Designing a nanobody against an Acidobacteriota acetyltransferase

The target is an acetyltransferase of the isoleucine patch superfamily, from Acidobacteriota.

Target sequence: MTTAVQEPHQDTQSTIEIPRPMPEAEAIYRRWVAHLHAEFSRNTTCVRRSEIVRDELHMLLLGRPHGGRMNAALISELPMSVLAESIDPRNVTLPAEMEEDLDRDRFNPIKPLIWFWRGFDRTVLGQNLWLGLRFRSMLGHHIFAGLGTGVRFYRDVVFERGYTLTFADNTIIRPGTRINDREPLNLSGTVS

Starting nanobody, numbered sequentially along its chain: QVQLQESGGGLVQAGGSLRLSCTASGRTLSNYLMGWFRQAPGKEREFVATVLMSADTTDYADSVKGRFTISRDNAKNTVYLQMNSLKPEDTAVYYCAAVTVSRSSRSYGFQYWGQGTQVTVSS

Here is the predicted structure of the unmutated complex.
Amino acid sequence: MTTAVQEPHQDTQSTIEIPRPMPEAEAIYRRWVAHLHAEFSRNTTCVRRSEIVRDELHMLLLGRPHGGRMNAALISELPMSVLAESIDPRNVTLPAEMEEDLDRDRFNPIKPLIWFWRGFDRTVLGQNLWLGLRFRSMLGHHIFAGLGTGVRFYRDVVFERGYTLTFADNTIIRPGTRINDREPLNLSGTVS
Amino acid sequence: QVQLQESGGGLVQAGGSLRLSCTASGRTLSNYLMGWFRQAPGKEREFVATVLMSADTTDYADSVKGRFTISRDNAKNTVYLQMNSLKPEDTAVYYCAAVTVSRSSRSYGFQYWGQGTQVTVSS
């Protein structure tokens, strides 16, 4: 009697590599991520993190202003001024803040980073696979309760609290995944 | 000005190990991202590993993960690359590089480069 059993596919020893940017671009991307990681390591309060995120999002979403008076005039007109104020995490109410069981002491220091994550994904940079995986992993290091090595966060992942989430090594969160993280949750493998 | 000097290259059999060193002079690099790049004949220079000097945060090219380890000694202004389980494909000139992690830099990419050290892995 012969059983038609196919052996489980032994994955190749190599993980599929993400194609790398040209060396000069890679250096710039790594420098930017390292700069932000250093800033968020040094600055752990909601106020300081909000200022960092505001300034970064201002550059990403509004561009580098011309000096002086022209930039002020451009920012002061509606609806530009609405955007300018909304990029400061202190002027944003996130859905989790409507929930009475939110741990505000844990949430407030990471709220600016959650807003930064959402803002990043709305730019063209969020579509840059190589950069995006590193940027989101860097933010996740500061946001989540635990973050293993090799965790991949693809574009448009949504979570509300962050501090409730722990990710095992090599966890993959597929694009567009919505995570219900009202309660503590440990994630592993491929999630969609 | 910063000058970077690599050492530790040489000839080694496949499966062997080497340890590269890169010492910076002229300035303390505590607010720098430092790392290693390599270039094989006829190929583009490619990323190998980095370490953030202020926080000991590391990153590696996929091709070297698990085999290479980057480390730092801020007191000596030195970065090390421990290369284990070497393969012939690791043969290249290895360059040390550094860039400030401050928002502003005079250079577009990595700011300082060493002269390189040859690593040759024989079958």
């Amino acid at each position: 009697m012969t059983t038609a059993v196919q052996e489980p596919h032994q994955d190749t020893q190599s993980t599929i590599e993400i194609p790398r940017p040209m060396p000069e671009a890679e250096a710039i991307y790594r420098r930017w991520v390292a700069h932000l990681h250093a800033e968020f390591s040094r600055n752990t309060t909601c106020v300081r993190r909000s200022e960092i995120v505001r300034d970064e999002l201002h550059m990403l979403l509004l561009g580098r202003p011309h000096g002086g008076r022209m930039n002020a005039a451009l920012i002061s007109e509606l609806p530009m001024s609405v955007l300018a104020e909304s990029i400061d995490p202190r002027n944003v109410t996130l859905p989790a803040e409507m929930e009475e069981d939110l741990d505000r002491d844990r949430f407030n220091p990471i709220k600016p980073l959650i807003w930064f994550w959402r803002g990043f994904d709305r730019t063209v940079l969020g579509q840059n696979l190589w950069l995006g995986l590193r940027f989101r992993s860097m933010l996740g290091h500061h946001i989540f309760a635990g973050l293993g090595t090799g965790v991949r966060f693809y574009r448009d992942v949504v979570f509300e609290r962050g501090y409730t989430l722990t990710f095992a090594d090599n966890t993959i969160i597929r694009p567009g995944t919505r995570i219900n993280d009202r309660e503590p949750l440990n994630l592993s493998g491929t999630v969609s | 000005q910063v000058q970077l000097q690599e050492s530790g290259g040489g000839l080694v059999q496949a499966g062997g190990s080497l340890r590269l060193s890169c010492t910076a002079s002229g300035r303390t690099l505590s607010n720098y991202l430092m790392g290693w790049f390599r270039q094989a004949p006829g190929k583009e220079r490619e990323f190998v590993a980095t370490v953030l000097m202020s926080a000991d945060t590391t990153d590696y090219a996929d091709s070297v993960k698990g085999r290479f380890t980057i480390s730092r000694d801020n007191a000596k202004n030195t970065v090390y690359l421990q290369m284990n389980s070497l393969k012939p494909e690791d043969t290249a000139v290895y360059y040390c590089a550094a860039v400030t992690v401050s928002r502003s830099s005079r250079s577009y990419g990595f700011q300082y480069w060493g002269q390189g050290t040859q690593v040759t892995v024989s079958s």

Every structure and binding outcome described here is a computational prediction, not a measurement.

Do L33S, S105Y and Y108S undermine what the parent, the best design so far, does well against the target?

Prediction: Yes, severely. The parent's L33, in CDR1, packs against target R30 and A34. In CDR3, Y108 rests on target I28 and S105 grazes target R31. The variant has no reliable docked position. Shrinking two large side chains to serine may remove needed packing, but the three effects cannot be separated.

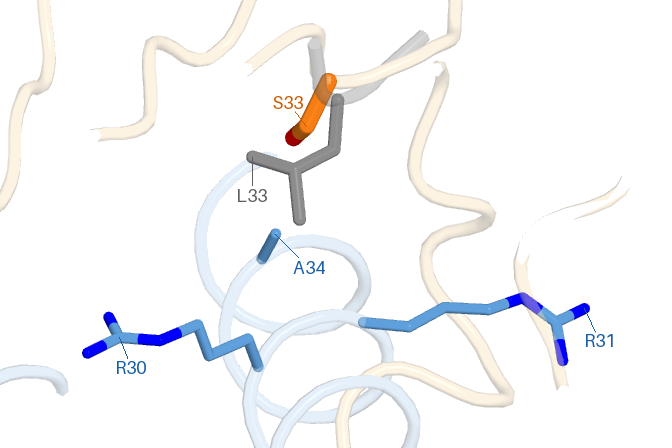
L33S near target R30, R31 and A34, overlaid on the parent's pose, with the old side chain gray, the new one orange and target residues blue. In every panel, a dashed line is a polar contact in that particular model; only those that persist from model to model count as bonds in the text.

Would V99Q hurt the binder's grip on the target?

Prediction: Yes, it would weaken binding greatly. V99, in CDR3, lies against target R31, and with glutamine the model cannot place the binder with confidence. A longer, polar side chain may fit poorly where compact valine sits.

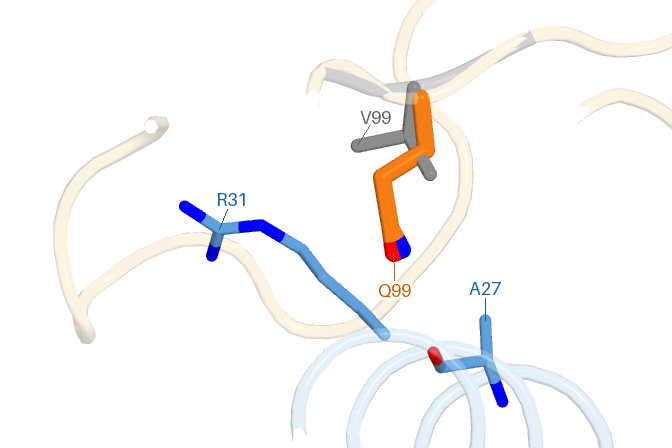
V99Q near target A27 and R31, overlaid on the parent's pose.

Suppose someone swaps in L33F, T100H and Y108W. Would that be an upgrade for binding?

Prediction: No, a steep downgrade. Besides the packing by L33 and Y108, the parent has a backbone hydrogen bond between its CDR3 residue T100 and target R31. All three replacements are bulkier, and no dependable complex emerges. Crowding is plausible, though no single mutation can be blamed.

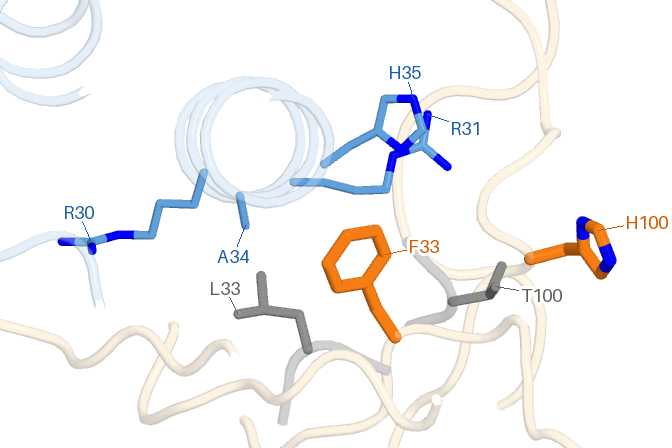
L33F and T100H near target R30, R31, A34 and H35.

Do D59I, S102T and S104P undermine the parent's hold on the target?

Prediction: Yes, badly, and the binding mode becomes uncertain. D59, in CDR2, forms salt bridges with target R30 and R134, which isoleucine cannot do. S102 and S104, in CDR3, make backbone hydrogen bonds with target R31, and proline could distort that stretch. Either the lost charge or the stiffer loop could be responsible.

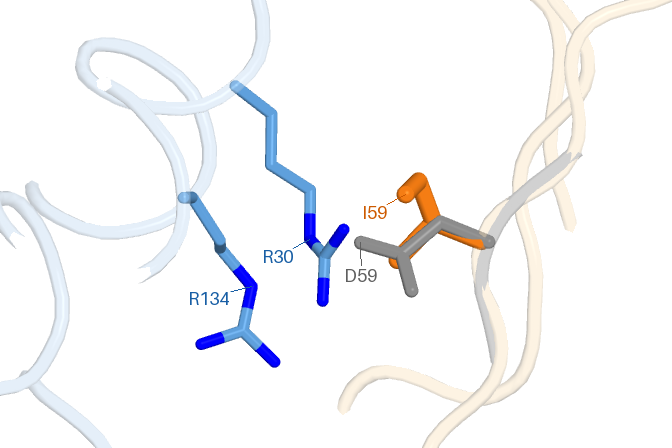
D59I near target R30 and R134, overlaid on the parent's pose.

Would S54N, V101L and S104F loosen the binder's grip?

Prediction: Yes, they would weaken binding. S54, in CDR2, only brushes target A38. V101, in CDR3, packs on target A34 and H35 and makes a backbone hydrogen bond with H35, while S104 bonds to target R31. The larger residues may disturb this close fit, but without a trustworthy pose the cause stays open.

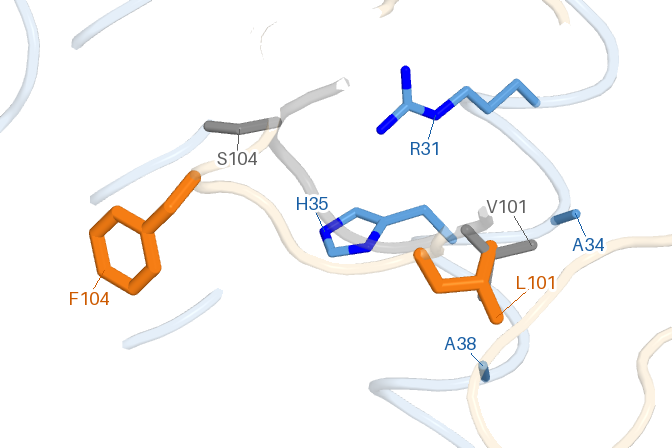
V101L and S104F near target R31, A34, H35 and A38.

Suppose L52I, T57V and R103L go in together. Is that an upgrade?

Prediction: No, a major downgrade, with no well-defined complex. In CDR2, L52 and T57 both pack on target H37, and T57 also hydrogen-bonds to it. In CDR3, R103 forms a salt bridge with target E56 and a backbone hydrogen bond with target R31. Valine lacks threonine's hydroxyl and leucine lacks arginine's charge, so two polar links are at risk at once.

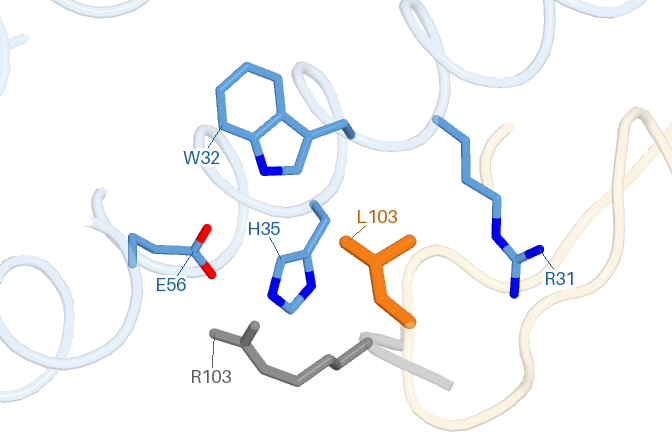
R103L near target R31, W32, H35 and E56.

Does R103N alone undermine what the parent does well?

Prediction: Yes, drastically, and the binder no longer docks convincingly. Asparagine is polar, but it is too short and neutral to replace the salt bridge with target E56. This suggests that position 103 needs arginine's reach and charge.

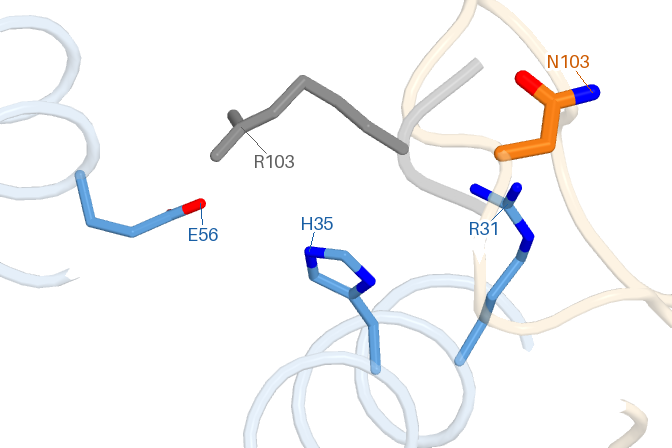
R103N near target R31, H35 and E56.

Would R103I, Y108R and G109D hurt the binder's grip?

Prediction: Yes, they would weaken it greatly, leaving the pose unresolved. The partner for target E56 is again removed. Charges also replace Y108, which packs on target I28, and its CDR3 neighbor G109, which skims target A27 and I28. Losing R103 may be enough, so this says little about the other two mutations.

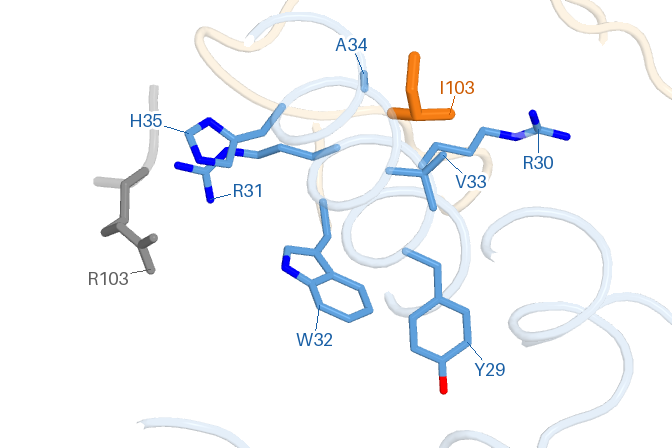
R103I beside target residues Y29 through H35, overlaid on the parent's pose.

Suppose someone swaps in Y108M. Would binding get an upgrade?

Prediction: No, a downgrade. Methionine is hydrophobic and might seem a fair partner for target I28, yet no reliable pose results. Tyrosine's flat, rigid ring may provide a surface that a flexible chain cannot match.

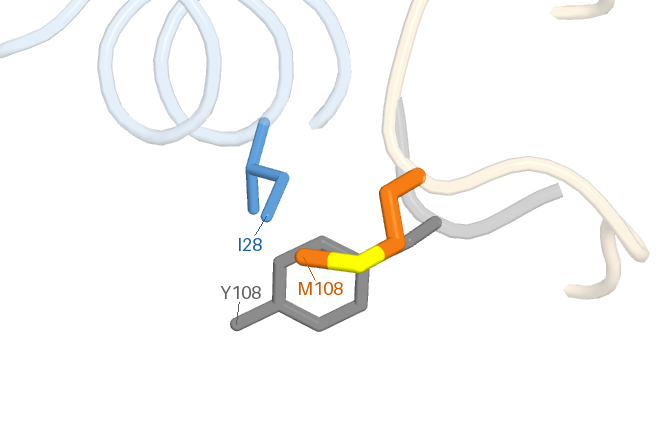
Y108M near target I28.

Does L52F undermine the parent's fit to the target?

Prediction: Yes, severely. L52 sits against target H37, and with phenylalanine the binder's placement becomes doubtful. Both residues are hydrophobic, so size or shape is the likelier problem.

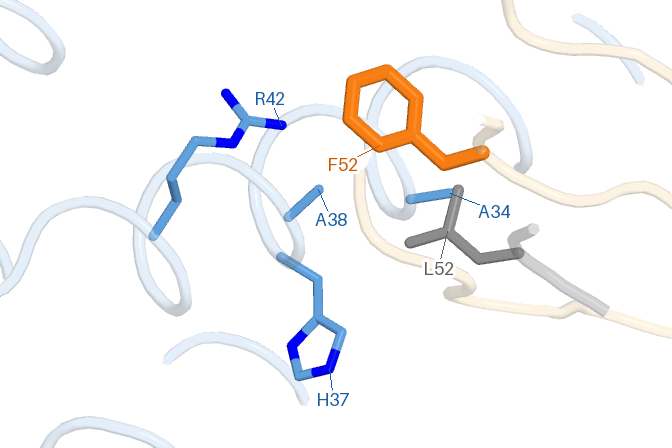
L52F near target A34, H37, A38 and R42.

Would L33T hurt the binder's grip on the target?

Prediction: Yes, it would weaken binding sharply, and the model settles on no clear pose. Threonine is shorter and more polar than leucine, and probably cannot cover target A34 and the nonpolar part of target R30 as well.

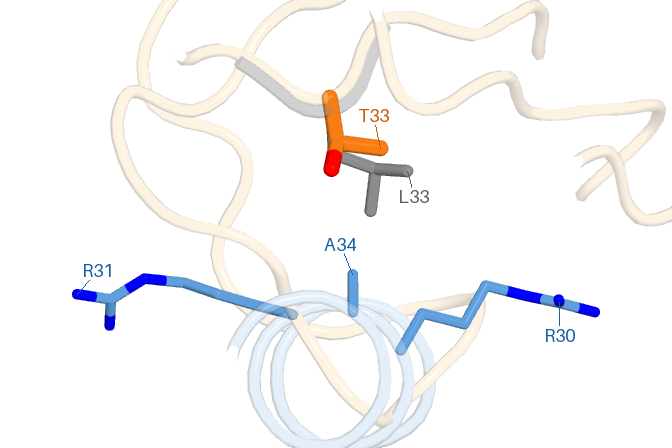
L33T near target R30, R31 and A34, overlaid on the parent's pose.

Suppose S54M is swapped in. Would that be an upgrade for binding?

Prediction: Yes, an upgrade. Where serine hardly reaches target A38, methionine packs against both A38 and R42. Its long, flexible side chain seems to fill unused space along the helix. Elsewhere, the binder's Y108 gains contact with target E24. This design becomes the parent, carrying S54M forward.

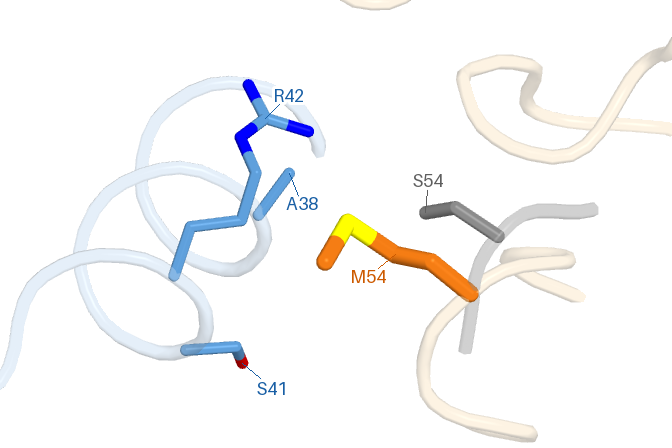
S54M near target A38, S41 and R42.

Does S107R undermine what the new parent does well?

Prediction: Yes, badly, with no credible docking. S107, in CDR3, has no lasting contact with the target, so lost contacts do not explain the result. Arginine might reshape the loop or be repelled by nearby target R31.

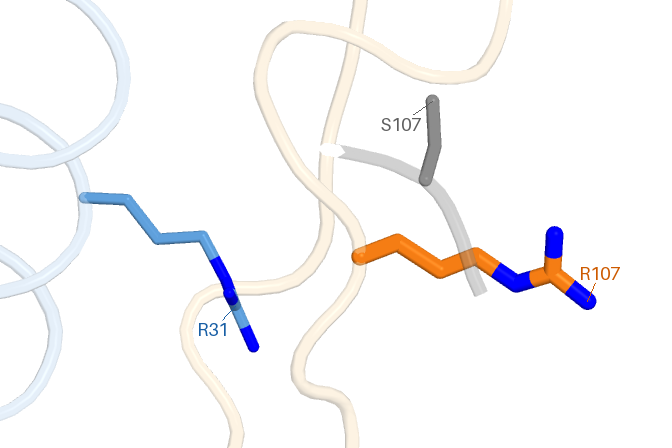
S107R near target R31, overlaid on the parent's pose.

Would V99Q, T100S and S102T weaken the binder's grip?

Prediction: Yes, greatly, and the complex is left poorly defined. In this parent, V99 only grazes target R31, while T100 and S102 make backbone hydrogen bonds with it. V99Q is damaging alone in the starting design and could account for the drop, leaving the two conservative swaps unjudged.

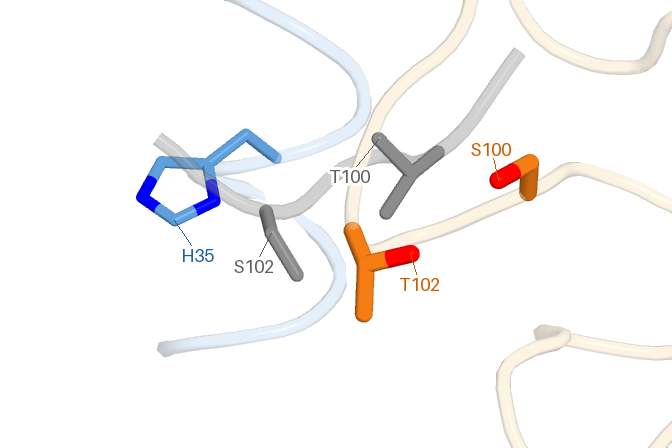
S102T and T100S near target H35.

Suppose someone swaps in T28N, T57Y and S102T. Is that an upgrade?

Prediction: Yes, a large upgrade. Binder position 28, in CDR1, makes no stable target contact before or after, and T102 keeps serine's backbone hydrogen bond with target R31. Y57 gives up threonine's hydrogen bond to target H37 but packs on both H37 and V33. That broader aromatic contact is a plausible source of the gain, though it is not tested alone. S102T is evidently tolerated here, despite appearing in two weaker designs. All three mutations join S54M in the new parent.

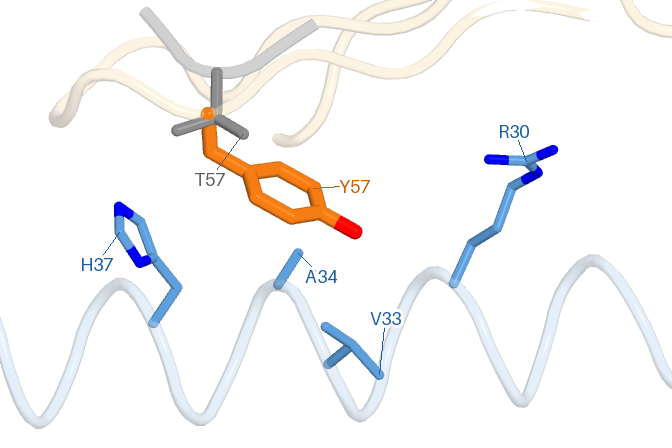
T57Y near target R30, V33, A34 and H37.

Does L33D undermine this parent's hold on the target?

Prediction: Yes, severely. Aspartate might be expected to pair with target R30, but the variant yields no dependable pose. As with threonine, a short polar residue seems a poor substitute for leucine's packing on R30 and A34.

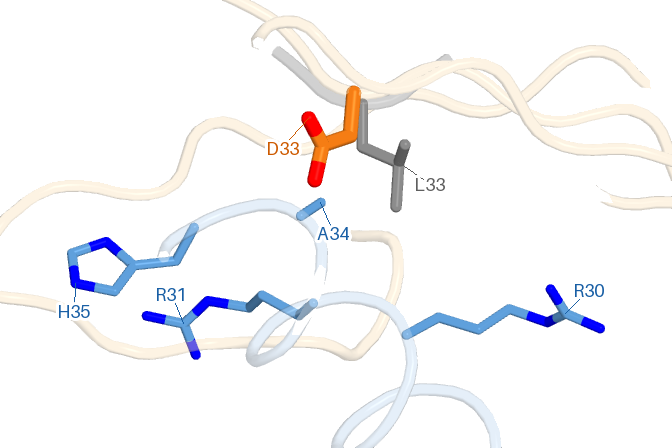
L33D near target R30, R31, A34 and H35, overlaid on the parent's pose.

Would Y57E hurt the binder's grip?

Prediction: Yes, it would weaken binding greatly, and the binder's position becomes uncertain. Glutamate removes the ring that covers target V33 and H37 and puts a charge beside a nonpolar valine. Since uncharged threonine also supports a pose here, the charge may matter as well as the lost ring.

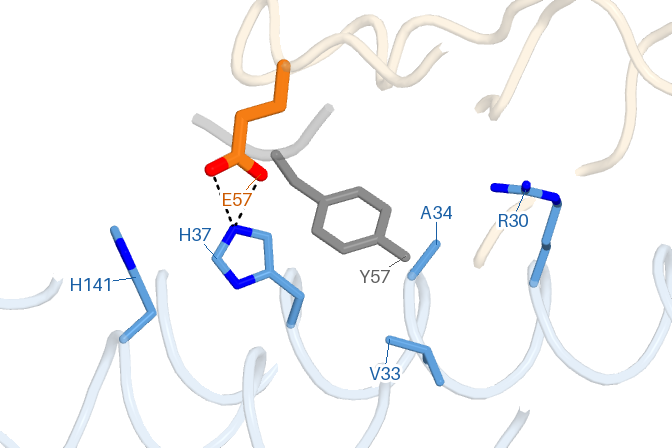
Y57E near target R30, V33, A34, H37 and H141.

Suppose N31R, L33F and Y108M go in together. Would that be an upgrade?

Prediction: No, a steep downgrade, without a convincing complex. The parent's N31, in CDR1, hydrogen-bonds to target R42, so arginine there could bring like charges together. L33F alters the packing on target R30 and A34, and Y108M, already unfavorable alone, removes the ring from target E24 and I28. Any of the three could contribute.

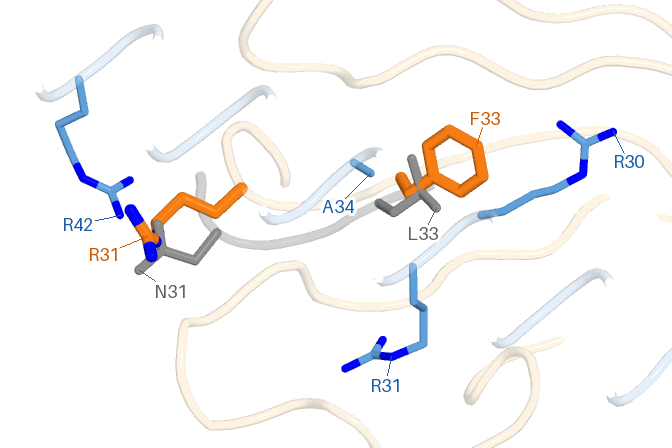
L33F and N31R near target R30, R31, A34 and R42.

The best design overall carries T28N, S54M, T57Y and S102T. It is predicted to bind far better than the starting nanobody, with a confidently modelled interface.

Final sequence: QVQLQESGGGLVQAGGSLRLSCTASGRNLSNYLMGWFRQAPGKEREFVATVLMMADYTDYADSVKGRFTISRDNAKNTVYLQMNSLKPEDTAVYYCAAVTVTRSSRSYGFQYWGQGTQVTVSS

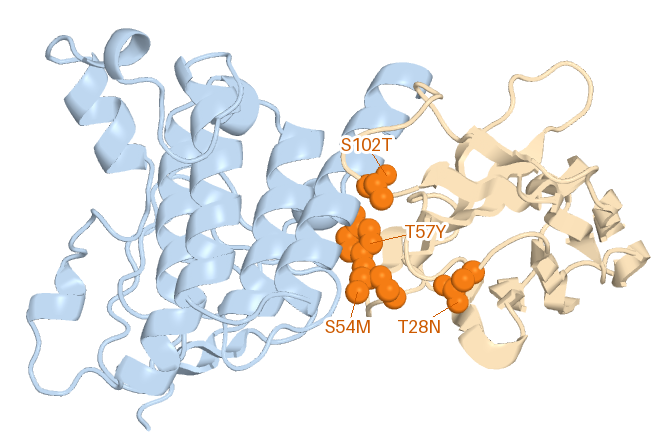
The final complex, with the target pale blue, the binder pale orange and the side chains that differ from the start as orange spheres.

The predictions favor a binder that lies along the target's helical surface from E24 to R42. Binder positions 100 to 103 make backbone hydrogen bonds with target R31 and H35, with V101 packing on A34 and H35. Two charged residues appear to anchor the complex: R103 pairs with target E56, and D59 with target R30 and R134. Of these two, only R103 is tested alone.

For packing, the predictions favor leucine at 33 against target R30 and A34, leucine at 52 against H37 and A38, and tyrosine at 108 against E24 and I28. The gains come with larger, uncharged side chains in CDR2: methionine at 54 reaching target A38 and R42 and, in combination with other mutations, tyrosine at 57 covering V33 and H37. The binder's N31 adds a hydrogen bond to target R42.

The predictions argue against short polar residues at 33, phenylalanine at 52, glutamate at 57, glutamine at 99, arginine at 107 and methionine at 108, and against giving up the arginine at 103.